Scientist: The target is the probable low-salt glycan biosynthesis epimerase Agl13 from Haloferax volcanii: MPNIHDVEVRDLQVNADQRGHLVEVFRSDWDEYEIDPEMSYYSMTYPGVVRAWHRHLEGQIDHFVCPKGRITVGIYDDREDSPTQGELDTFVIGEHNQQVIRIPGDCWHGFKAIGDEPSLLINYPTNLYDYEDPDEERIPYDDDRIPYDWNAEIHG

The starting antibody Fv, numbered sequentially along each chain, is: VH: QITLKESGPTLVKPTQTLTLTCTFSGFSLSTSGVGVGWLRQPPGKALEWLALIYWDDDKRYSPSLTSRLTISKDTSKNQVVLKMTNIDPVDTATYYCAHRGRPGYKGVFDYWGQGTLVTVSS VL: QSALTQPASVSGSPGQSITISCTATSSDVGGYNYVSWYQQHPGKAPKLMIFKVSDRPSGISNRFSGSKSGNTASLTISGLQAEDEADYYCSSYTSRSTVFGGGTKLTVL

This is the structural model for those sequences.
């Protein structure tokens, strides 16, 4: 259950047969999708690598899926007028737990590849990337302003 | 070695604007991640955070005082300035500036100035 | 009014252990995973003793330890000594603000 307003999680249906499997990652008839994606991209990220923190200020919504490997998705709500300002969401998704995470772009967000193999992230943002004037703000993954540690020791 | 020192008036009259300067050494506000904050402590009372400025000129203010506070920096002079408008006797306190943003030390003020007492006349 | 609640005072005898609590009473403290503790002797600036719930800065005695259970953080001082008599403040933060508890006066008997 997400802590942050407008963060949503959808379980993906894995359709398996003797050839392998197929997973639909987007459909325009899914109820939570009021704005259709405008583009899609993917990245491969080596184990232990963090790609954070990013945000978008012009209304972009991101949709993270990890069909290969495993990632921790992190989202921090720094929106000025949000009812959940200051909240943190983390999700572990990948081959073992196939989900799409809907991320309000104006929340700080990113991910860390975990496990022992590279992770494939697919994203479906609702805005086109503008190469002349990108809508992307960045701060370091360990920036003082966000109370989260991507590299914290895990304790049982 | 990081040091900070507060300077400004020790006695002010109600309604005036208080201007406090933090002069520091041993670090630079051009360094990514670094910030300087202001705090105060009325005599015999608890610490209260006032404001914070980061190297990239990003600023934070205490919600209850934001309309009265302005924080600014002069990186070349190693100074941070706090202005507080419409001073009242309840603002009598020791004012501290403090360093923030040491790698691995998230969310804390690890080095403090000695503090300066500001008394507001009644 | 602080979003972090501390007892007004605690006391102990030399050699004993004491614990000071700090309870979050508001969401203004952002998940409560970054709690720090400061010691302040009379007339002196505060000194950082514990950060990130349980981490000690270099030079801080291992007699000082921190922990958290739910929305309550604790500072424990073992082997209590006369110089430990001071005020102790907990603190936490979000990206937009820093908050302090009301402070706890520790008296060494």
């Amino acid at each position: 259950m997400p802590n942050i307003h407008d963060v949503e999680v959808r379980d993906l249906q894995v359709n398996a047969d003797q050839r392998g499997h197929l997973v639909e990652v987007f459909r325009s008839d899914w109820d939570e999708y009021e704005i259709d994606p405008e583009m899609s991209y993917y990245s491969m990220t080596y184990p232990g690598v963090v790609r954070a923190w990013h945000r978008h200020l012009e209304g972009q919504i991101d949709h993270f899926v990890c069909p290969k490997g495993r990632i921790t998705v992190g989202i921090y709500d720094d929106r000025e007028d949000s009812p959940t300002q200051g909240e943190l969401d983390t999700f572990v998704i990948g081959e073992h737990n196939q989900q799409v995470i809907r991320i309000p772009g104006d929340c700080w967000h990113g991910f860390k590849a975990i496990g022992d193999e590279p992770s494939l992230l697919i994203n479906y943002p609702t805005n086109l990337y503008d190469y002349e004037d990108p809508d992307e703000e960045r701060i370091p993954y360990d920036d003082d302003r966000i109370p989260y540690d991507w590299n914290a020791e895990i304790h049982g | 070695q990081i040091t900070l020192k507060e300077s400004g008036p020790t006695l002010v009259k109600p309604t005036q604007t208080l201007t406090l300067t933090c002069t520091f050494s041993g670090f630079s506000l051009s360094t990514s991640g670094v910030g300087v904050g202001w705090l105060r402590q009325p005599p015999g009372k608890a610490l209260e955070w006032l404001a914070l400025i980061y190297w990239d000129d990003d600023k934070r203010y205490s919600p209850s005082l934001t309309s009265r506070l302005t924080i600014s920096k002069d990186t070349s002079k190693n100074q941070v300035v706090l202005k507080m408008t419409n001073i009242d006797p309840v603002d009598t306190a020791t004012y501290y500036c403090a360093h923030r943003g040491r790698p691995g030390y998230k969310g804390v003020f690890d080095y403090w100035g000695q503090g300066t007492l500001v008394t507001v006349s009644s | 009014q602080s979003a972090l609640t501390q007892p007004a005072s605690v006391s102990g005898s030399p050699g004993q252990s004491i614990t000071i609590s700090c309870t979050a009473t508001s969401s203004d403290v952002g998940g409560y995973n970054y709690v720090s503790w400061y010691q302040q002797h009379p007339g002196k600036a505060p000194k950082l003793m514990i950060f990130k719930v349980s981490d000690r800065p270099s030079g801080i005695s291992n007699r000082f330890s921190g922990s958290k259970s739910g929305n309550t953080a604790s500072l424990t001082i073992s082997g209590l000594q006369a110089e430990d008599e001071a005020d102790y403040y907990c603190s936490s933060y979000t990206s937009r603000s820093t908050v302090f508890g009301g402070g706890t006066k520790l008296t060494v008997l």

Colleague: All structures and effects on binding here are computed, not measured.

Scientist: The first variant is heavy G107R + light Y34H. The glycine's backbone hydrogen-bonds to target D144, while the tyrosine rests against target P147 and Y148 and bonds to the D149 backbone. Does this give Agl13 a stronger partner?

Colleague: No, a far weaker one is predicted, with no reliable binding pose. Either edit could disrupt those contacts.

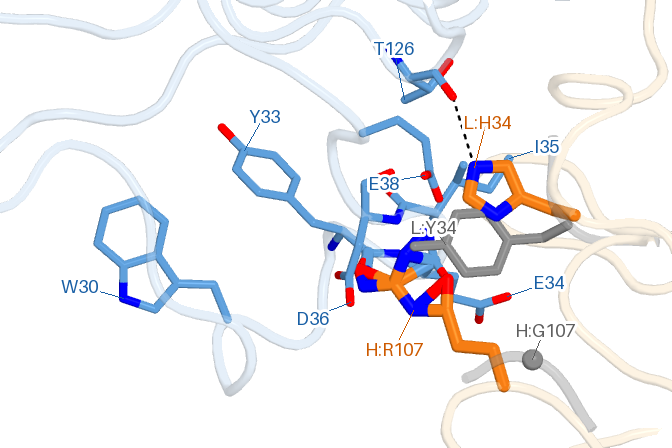
Heavy G107R + light Y34H are overlaid near target W30, Y33 and E34, with old side chains gray, new ones orange and target residues blue. Throughout, dashed lines are the polar contacts of just the one model drawn; the text goes by what most predictions agree on, which may be fewer bonds.

Scientist: Light A24G + S97N changes two residues with no stable target contact. Would it bind less well than the parent sequence?

Colleague: Yes, less well, by prediction. Neither new residue engages the target. Some packing appears elsewhere, but light S95 and R96 lose hydrogen bonds to target D78, suggesting an indirect cost.

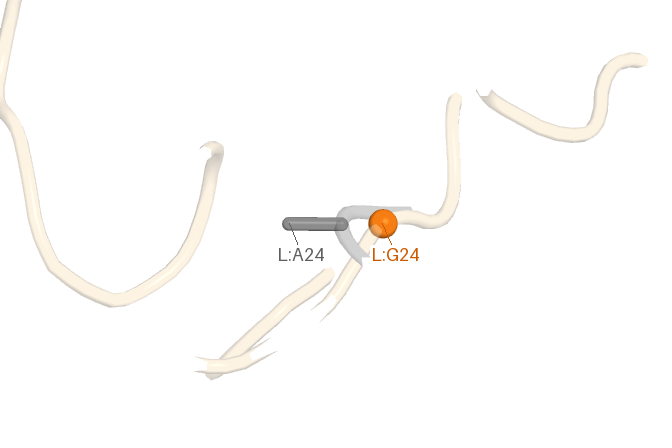
Light A24G is overlaid, with no target residue close enough to draw.

Scientist: In heavy R60Q + heavy Y105H + light G30V, the old residues only graze the target, at R145, D144 and G86/P147 respectively. Does this variant lose affinity?

Colleague: Yes, predicted affinity falls sharply, and no dependable pose emerges. Such faint contacts don't explain the loss.

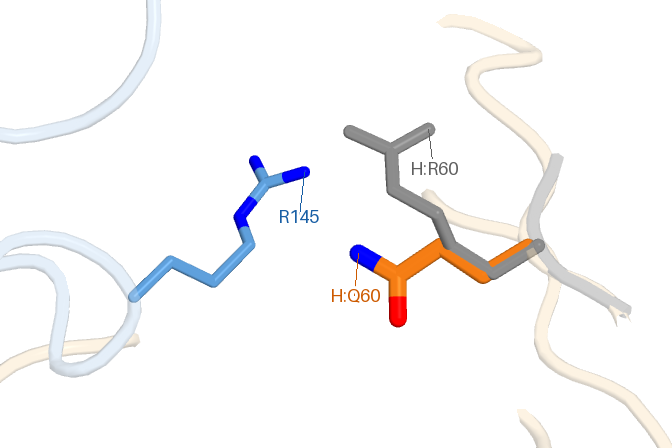
Heavy R60Q is overlaid beside target R145.

Scientist: Take heavy R102Y + heavy G104K + light S95G. Only the serine has steady contacts, hydrogen-bonding to target Y76 and D78. Does the antibody stick better?

Colleague: Yes, modelled binding improves, and this becomes the parent sequence. Heavy Y102 hydrogen-bonds to target D142 and lies along D142 through D144. Heavy K104 stays free, and light G95 loses the serine's bonds. The tyrosine's ring and hydroxyl plausibly supply the gain, though that edit isn't isolated.

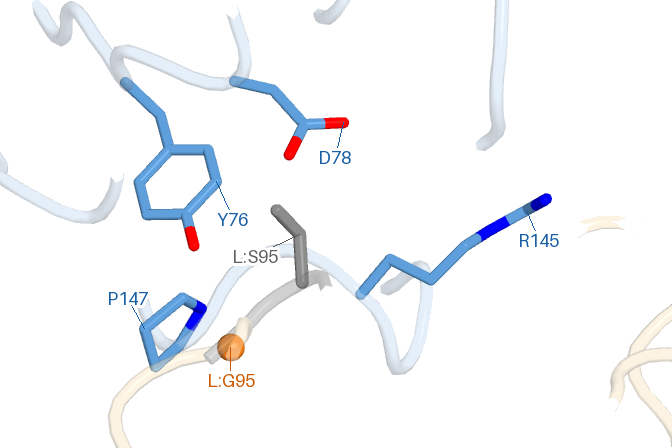
Light S95G is shown with target Y76, D78, R145 and P147.

Scientist: Light G31I + G95S replaces one glycine without lasting contacts and another that brushes target Y76, R145 and P147. Is it a stronger partner?

Colleague: No, an equivalent one is predicted, so the parent sequence stays. Light I31 finds no steady contact. Light S95 regains its bonds to target Y76 and D78, but heavy R60 loses a salt bridge to D78, perhaps cancelling the benefit.

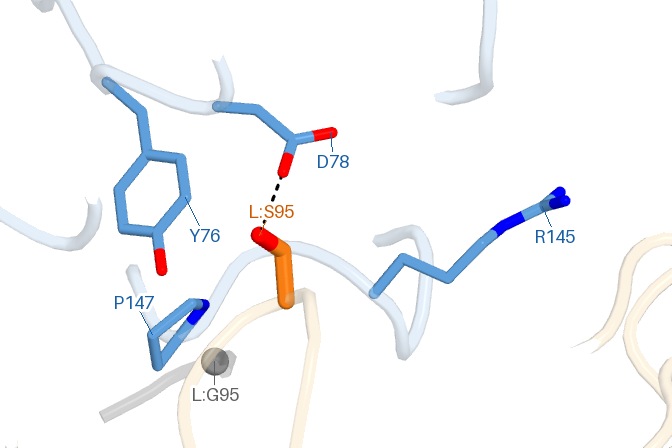
Light G95S appears among target Y76, D78, R145 and P147.

Scientist: Would light G31A + G95S, at those same glycines, bind less well?

Colleague: No, about as well in the model, and it isn't kept. Light A31 touches target L88 and P147, the serine's bonds return, and light S27 and D28 bond to target E87. Heavy R60 again loses its bridge, so added contacts need not mean a net gain.

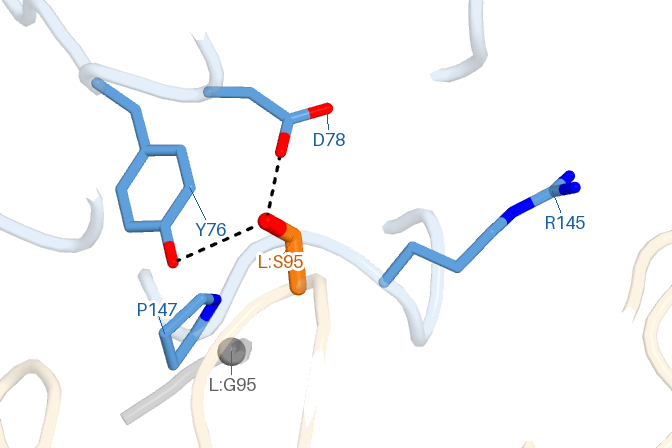
Light G95S is drawn beside target Y76, D78, R145 and P147.

Scientist: Heavy W55Q + Y102R replaces a tryptophan skimming target R145 and the tyrosine along target D142 through D144. Is affinity lost?

Colleague: Yes, much of the predicted affinity goes, and the pose is uncertain. The starting design docks with heavy R102, so losing the tryptophan may matter more than its slight contact suggests.

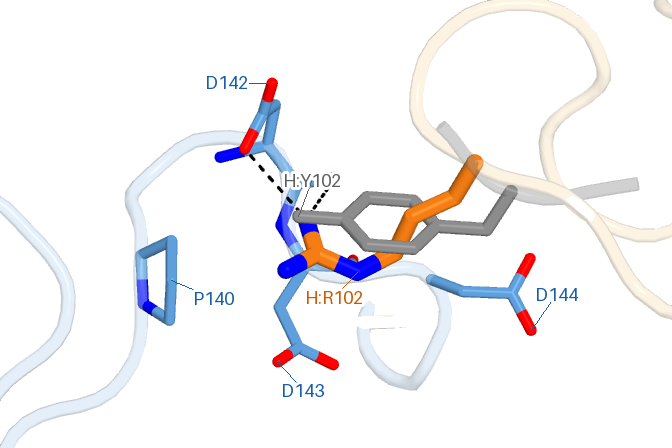
Heavy Y102R is shown with target P140, D142, D143 and D144.

Scientist: Consider heavy T66K + light G31V + light G95S. The framework threonine and light G31 lack steady contacts, and light G95 still brushes target Y76, R145 and P147. Does binding improve?

Colleague: Yes, slightly, by prediction, making this the parent sequence. Light V31 meets target L88 and light S95 recovers its bonds, while heavy K66 has no steady partner and heavy R60 loses its bridge. Restoring serine brings no net gain alongside isoleucine or alanine, so valine's hydrophobic fit or lysine's charge near an acidic surface may contribute.

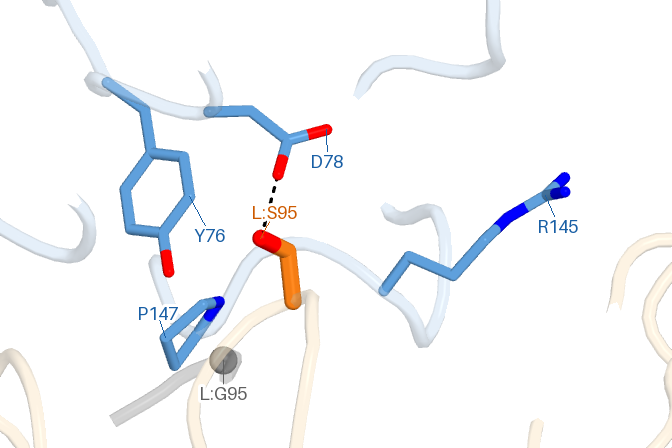
Light G95S is pictured with target Y76, D78, R145 and P147.

Scientist: Next is heavy Y54Q + light Y34D + light T94L + light S95D. On the target, the first tyrosine contacts D144 and R145, the second P147 and Y148; the threonine grazes Y76, G86 and R145, and the serine bonds to Y76 and D78. Is this a stronger partner?

Colleague: No, a much weaker one is expected, without a credible pose. Removing two aromatic rings and bringing carboxylates toward an acidic patch could both hurt.

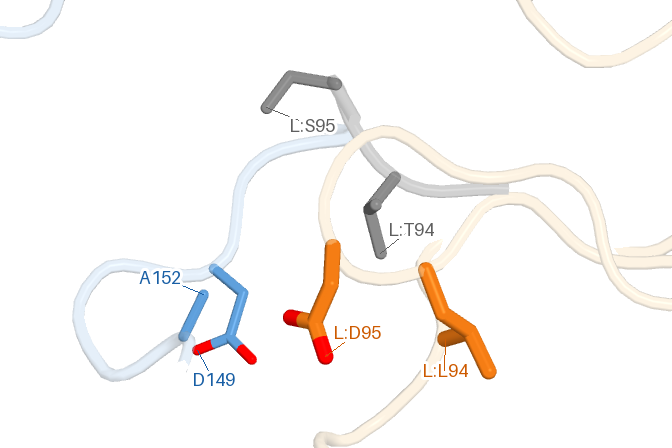
Light S95D + T94L are overlaid near target D149 and A152.

Scientist: Heavy K59E + heavy K104G + light Y32F + light N33K + light S97N changes only residues without stable contacts. Would it bind less well?

Colleague: No, slightly better in the model, and it becomes the parent sequence. Of the new residues, only light K33 engages the target, at P147. Heavy R60 and K66 form salt bridges to target D78 and E80, and light V31 makes a backbone bond with target G86, while heavy Y102 lets go of target D142. The benefit may be largely indirect.

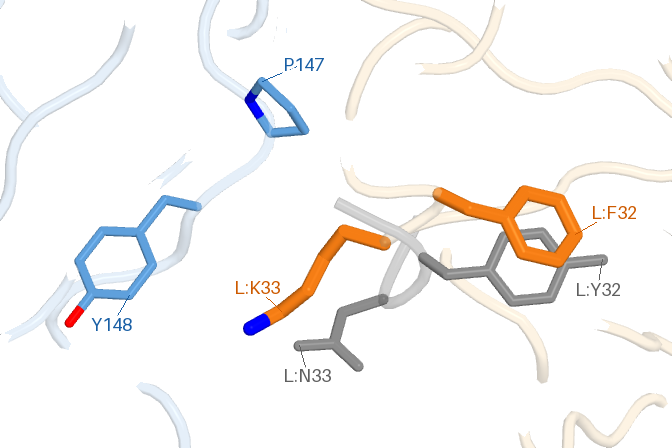
Light N33K + Y32F are shown with target P147 and Y148.

Scientist: Heavy Y102R + light G30L replaces that now disengaged tyrosine and a glycine grazing target G86 and E87. Does it lose affinity?

Colleague: No, predicted affinity is preserved, and the parent sequence stays. Neither new side chain holds the target. The tyrosine seems dispensable once its contacts are gone.

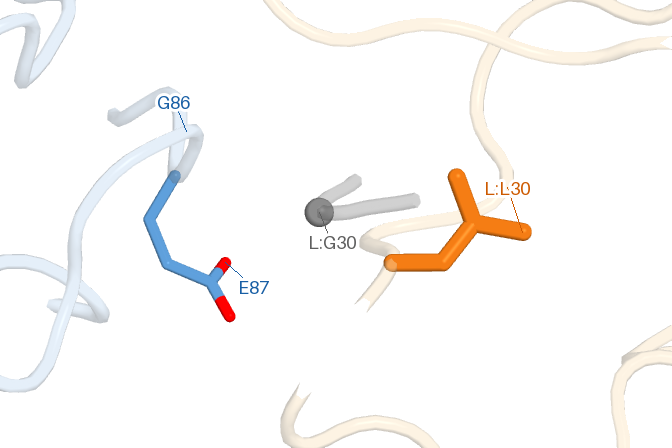
Light G30L appears beside target G86 and E87.

Scientist: Light G30S + F32Y changes the same glycine and a phenylalanine with no steady contact. Does the antibody stick better?

Colleague: Yes, computed binding improves slightly, and both edits carry forward. Light S30 hydrogen-bonds to target E87, light V31 settles against target G86 and E87, and light K33 shifts to target L88. Light Y32 stays free. A small hydroxyl probably suits that carboxylate better than leucine does, though the edits aren't separated.

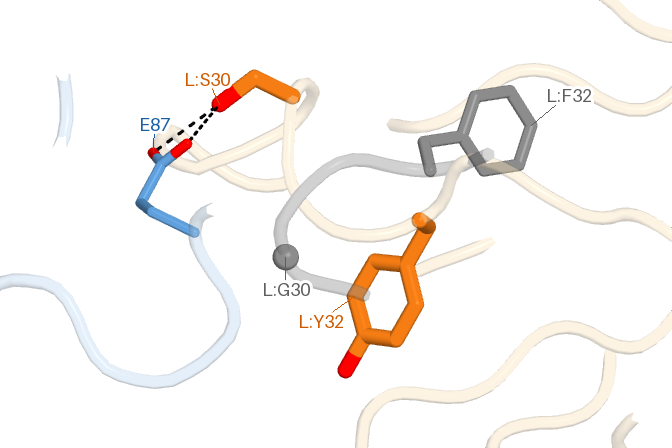
Light G30S + F32Y are overlaid beside target E87.

Scientist: Heavy R60Y + light T94Q replaces the arginine bridging to target D78 and the threonine now against target G86. Does Agl13 get a stronger partner?

Colleague: No, a far weaker one by prediction, with no trustworthy pose. Lost charge pairing or crowding by the longer glutamine could be responsible.

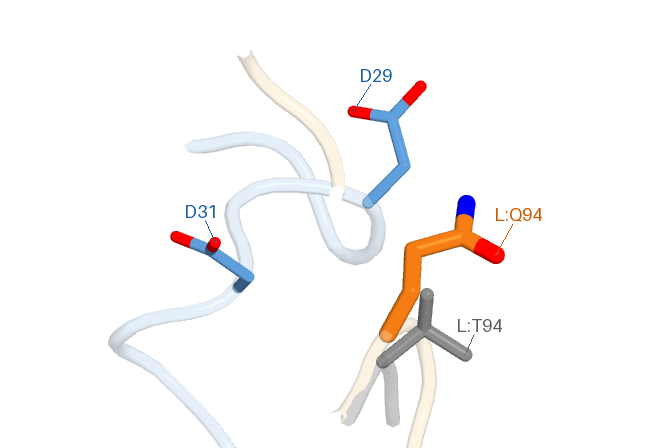
Light T94Q is overlaid near target D29 and D31.

Scientist: In heavy S32W + light S30H + light Y93V, the first serine skims target P140 and the second bonds to target E87. The tyrosine bonds to the target's D144 backbone and lies against R145 and P147. Would this bind less well?

Colleague: Yes, far less well in the model, and its placement is unresolved. Valine lacks tyrosine's reach and hydroxyl, a plausible cause, though either bulky replacement for serine could also interfere.

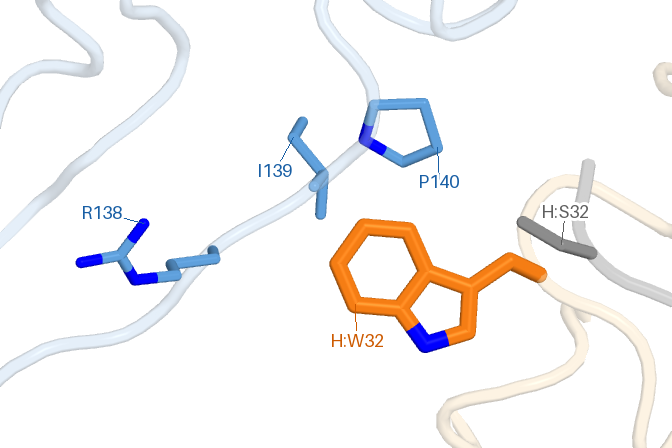
Heavy S32W is shown with target R138, I139 and P140.

Scientist: Which design comes out best?

Colleague: The variant that adds light G30S + F32Y, predicted to bind far better than the start. Altogether it carries heavy K59E + T66K + R102Y and light G30S + G31V + N33K + S97N: VH: QITLKESGPTLVKPTQTLTLTCTFSGFSLSTSGVGVGWLRQPPGKALEWLALIYWDDDERYSPSLKSRLTISKDTSKNQVVLKMTNIDPVDTATYYCAHRGYPGYKGVFDYWGQGTLVTVSS VL: QSALTQPASVSGSPGQSITISCTATSSDVSVYKYVSWYQQHPGKAPKLMIFKVSDRPSGISNRFSGSKSGNTASLTISGLQAEDEADYYCSSYTSRNTVFGGGTKLTVL

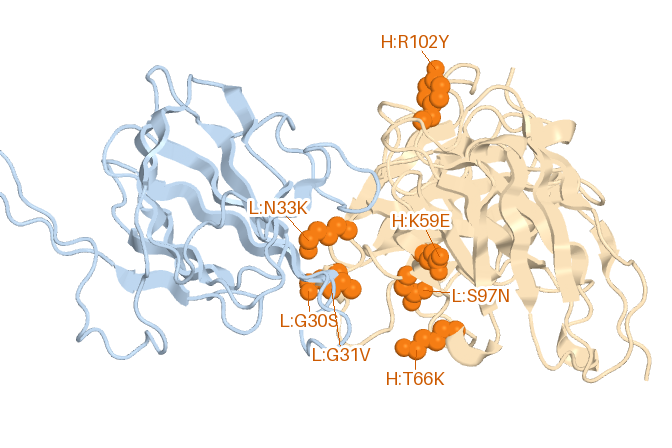
The final complex shows the target in pale blue and the antibody in pale orange, with side chains that differ from the start as orange spheres.

Scientist: What does this target want from a binder?

Colleague: The predictions favor positive side chains facing its acidic loops: heavy R100 at target D144, heavy R60 and light R96 at D78, heavy K66 at E80, and light K52 at D149. Target R145 instead takes carboxylates, heavy D56 and D58. Around target D143 through D149, they favor aromatics at heavy Y54 and W55 and light Y34 and Y93, with hydrogen bonds from heavy K106 and G107. Small residues suit the neighboring surface: light S30 and V31 by target E87, light T94 by G86, and light S95 by Y76 and D78.

They disfavor variants that replace those aromatics or heavy R60, or that enlarge heavy G107 or light T94, although each warning rests on combined edits.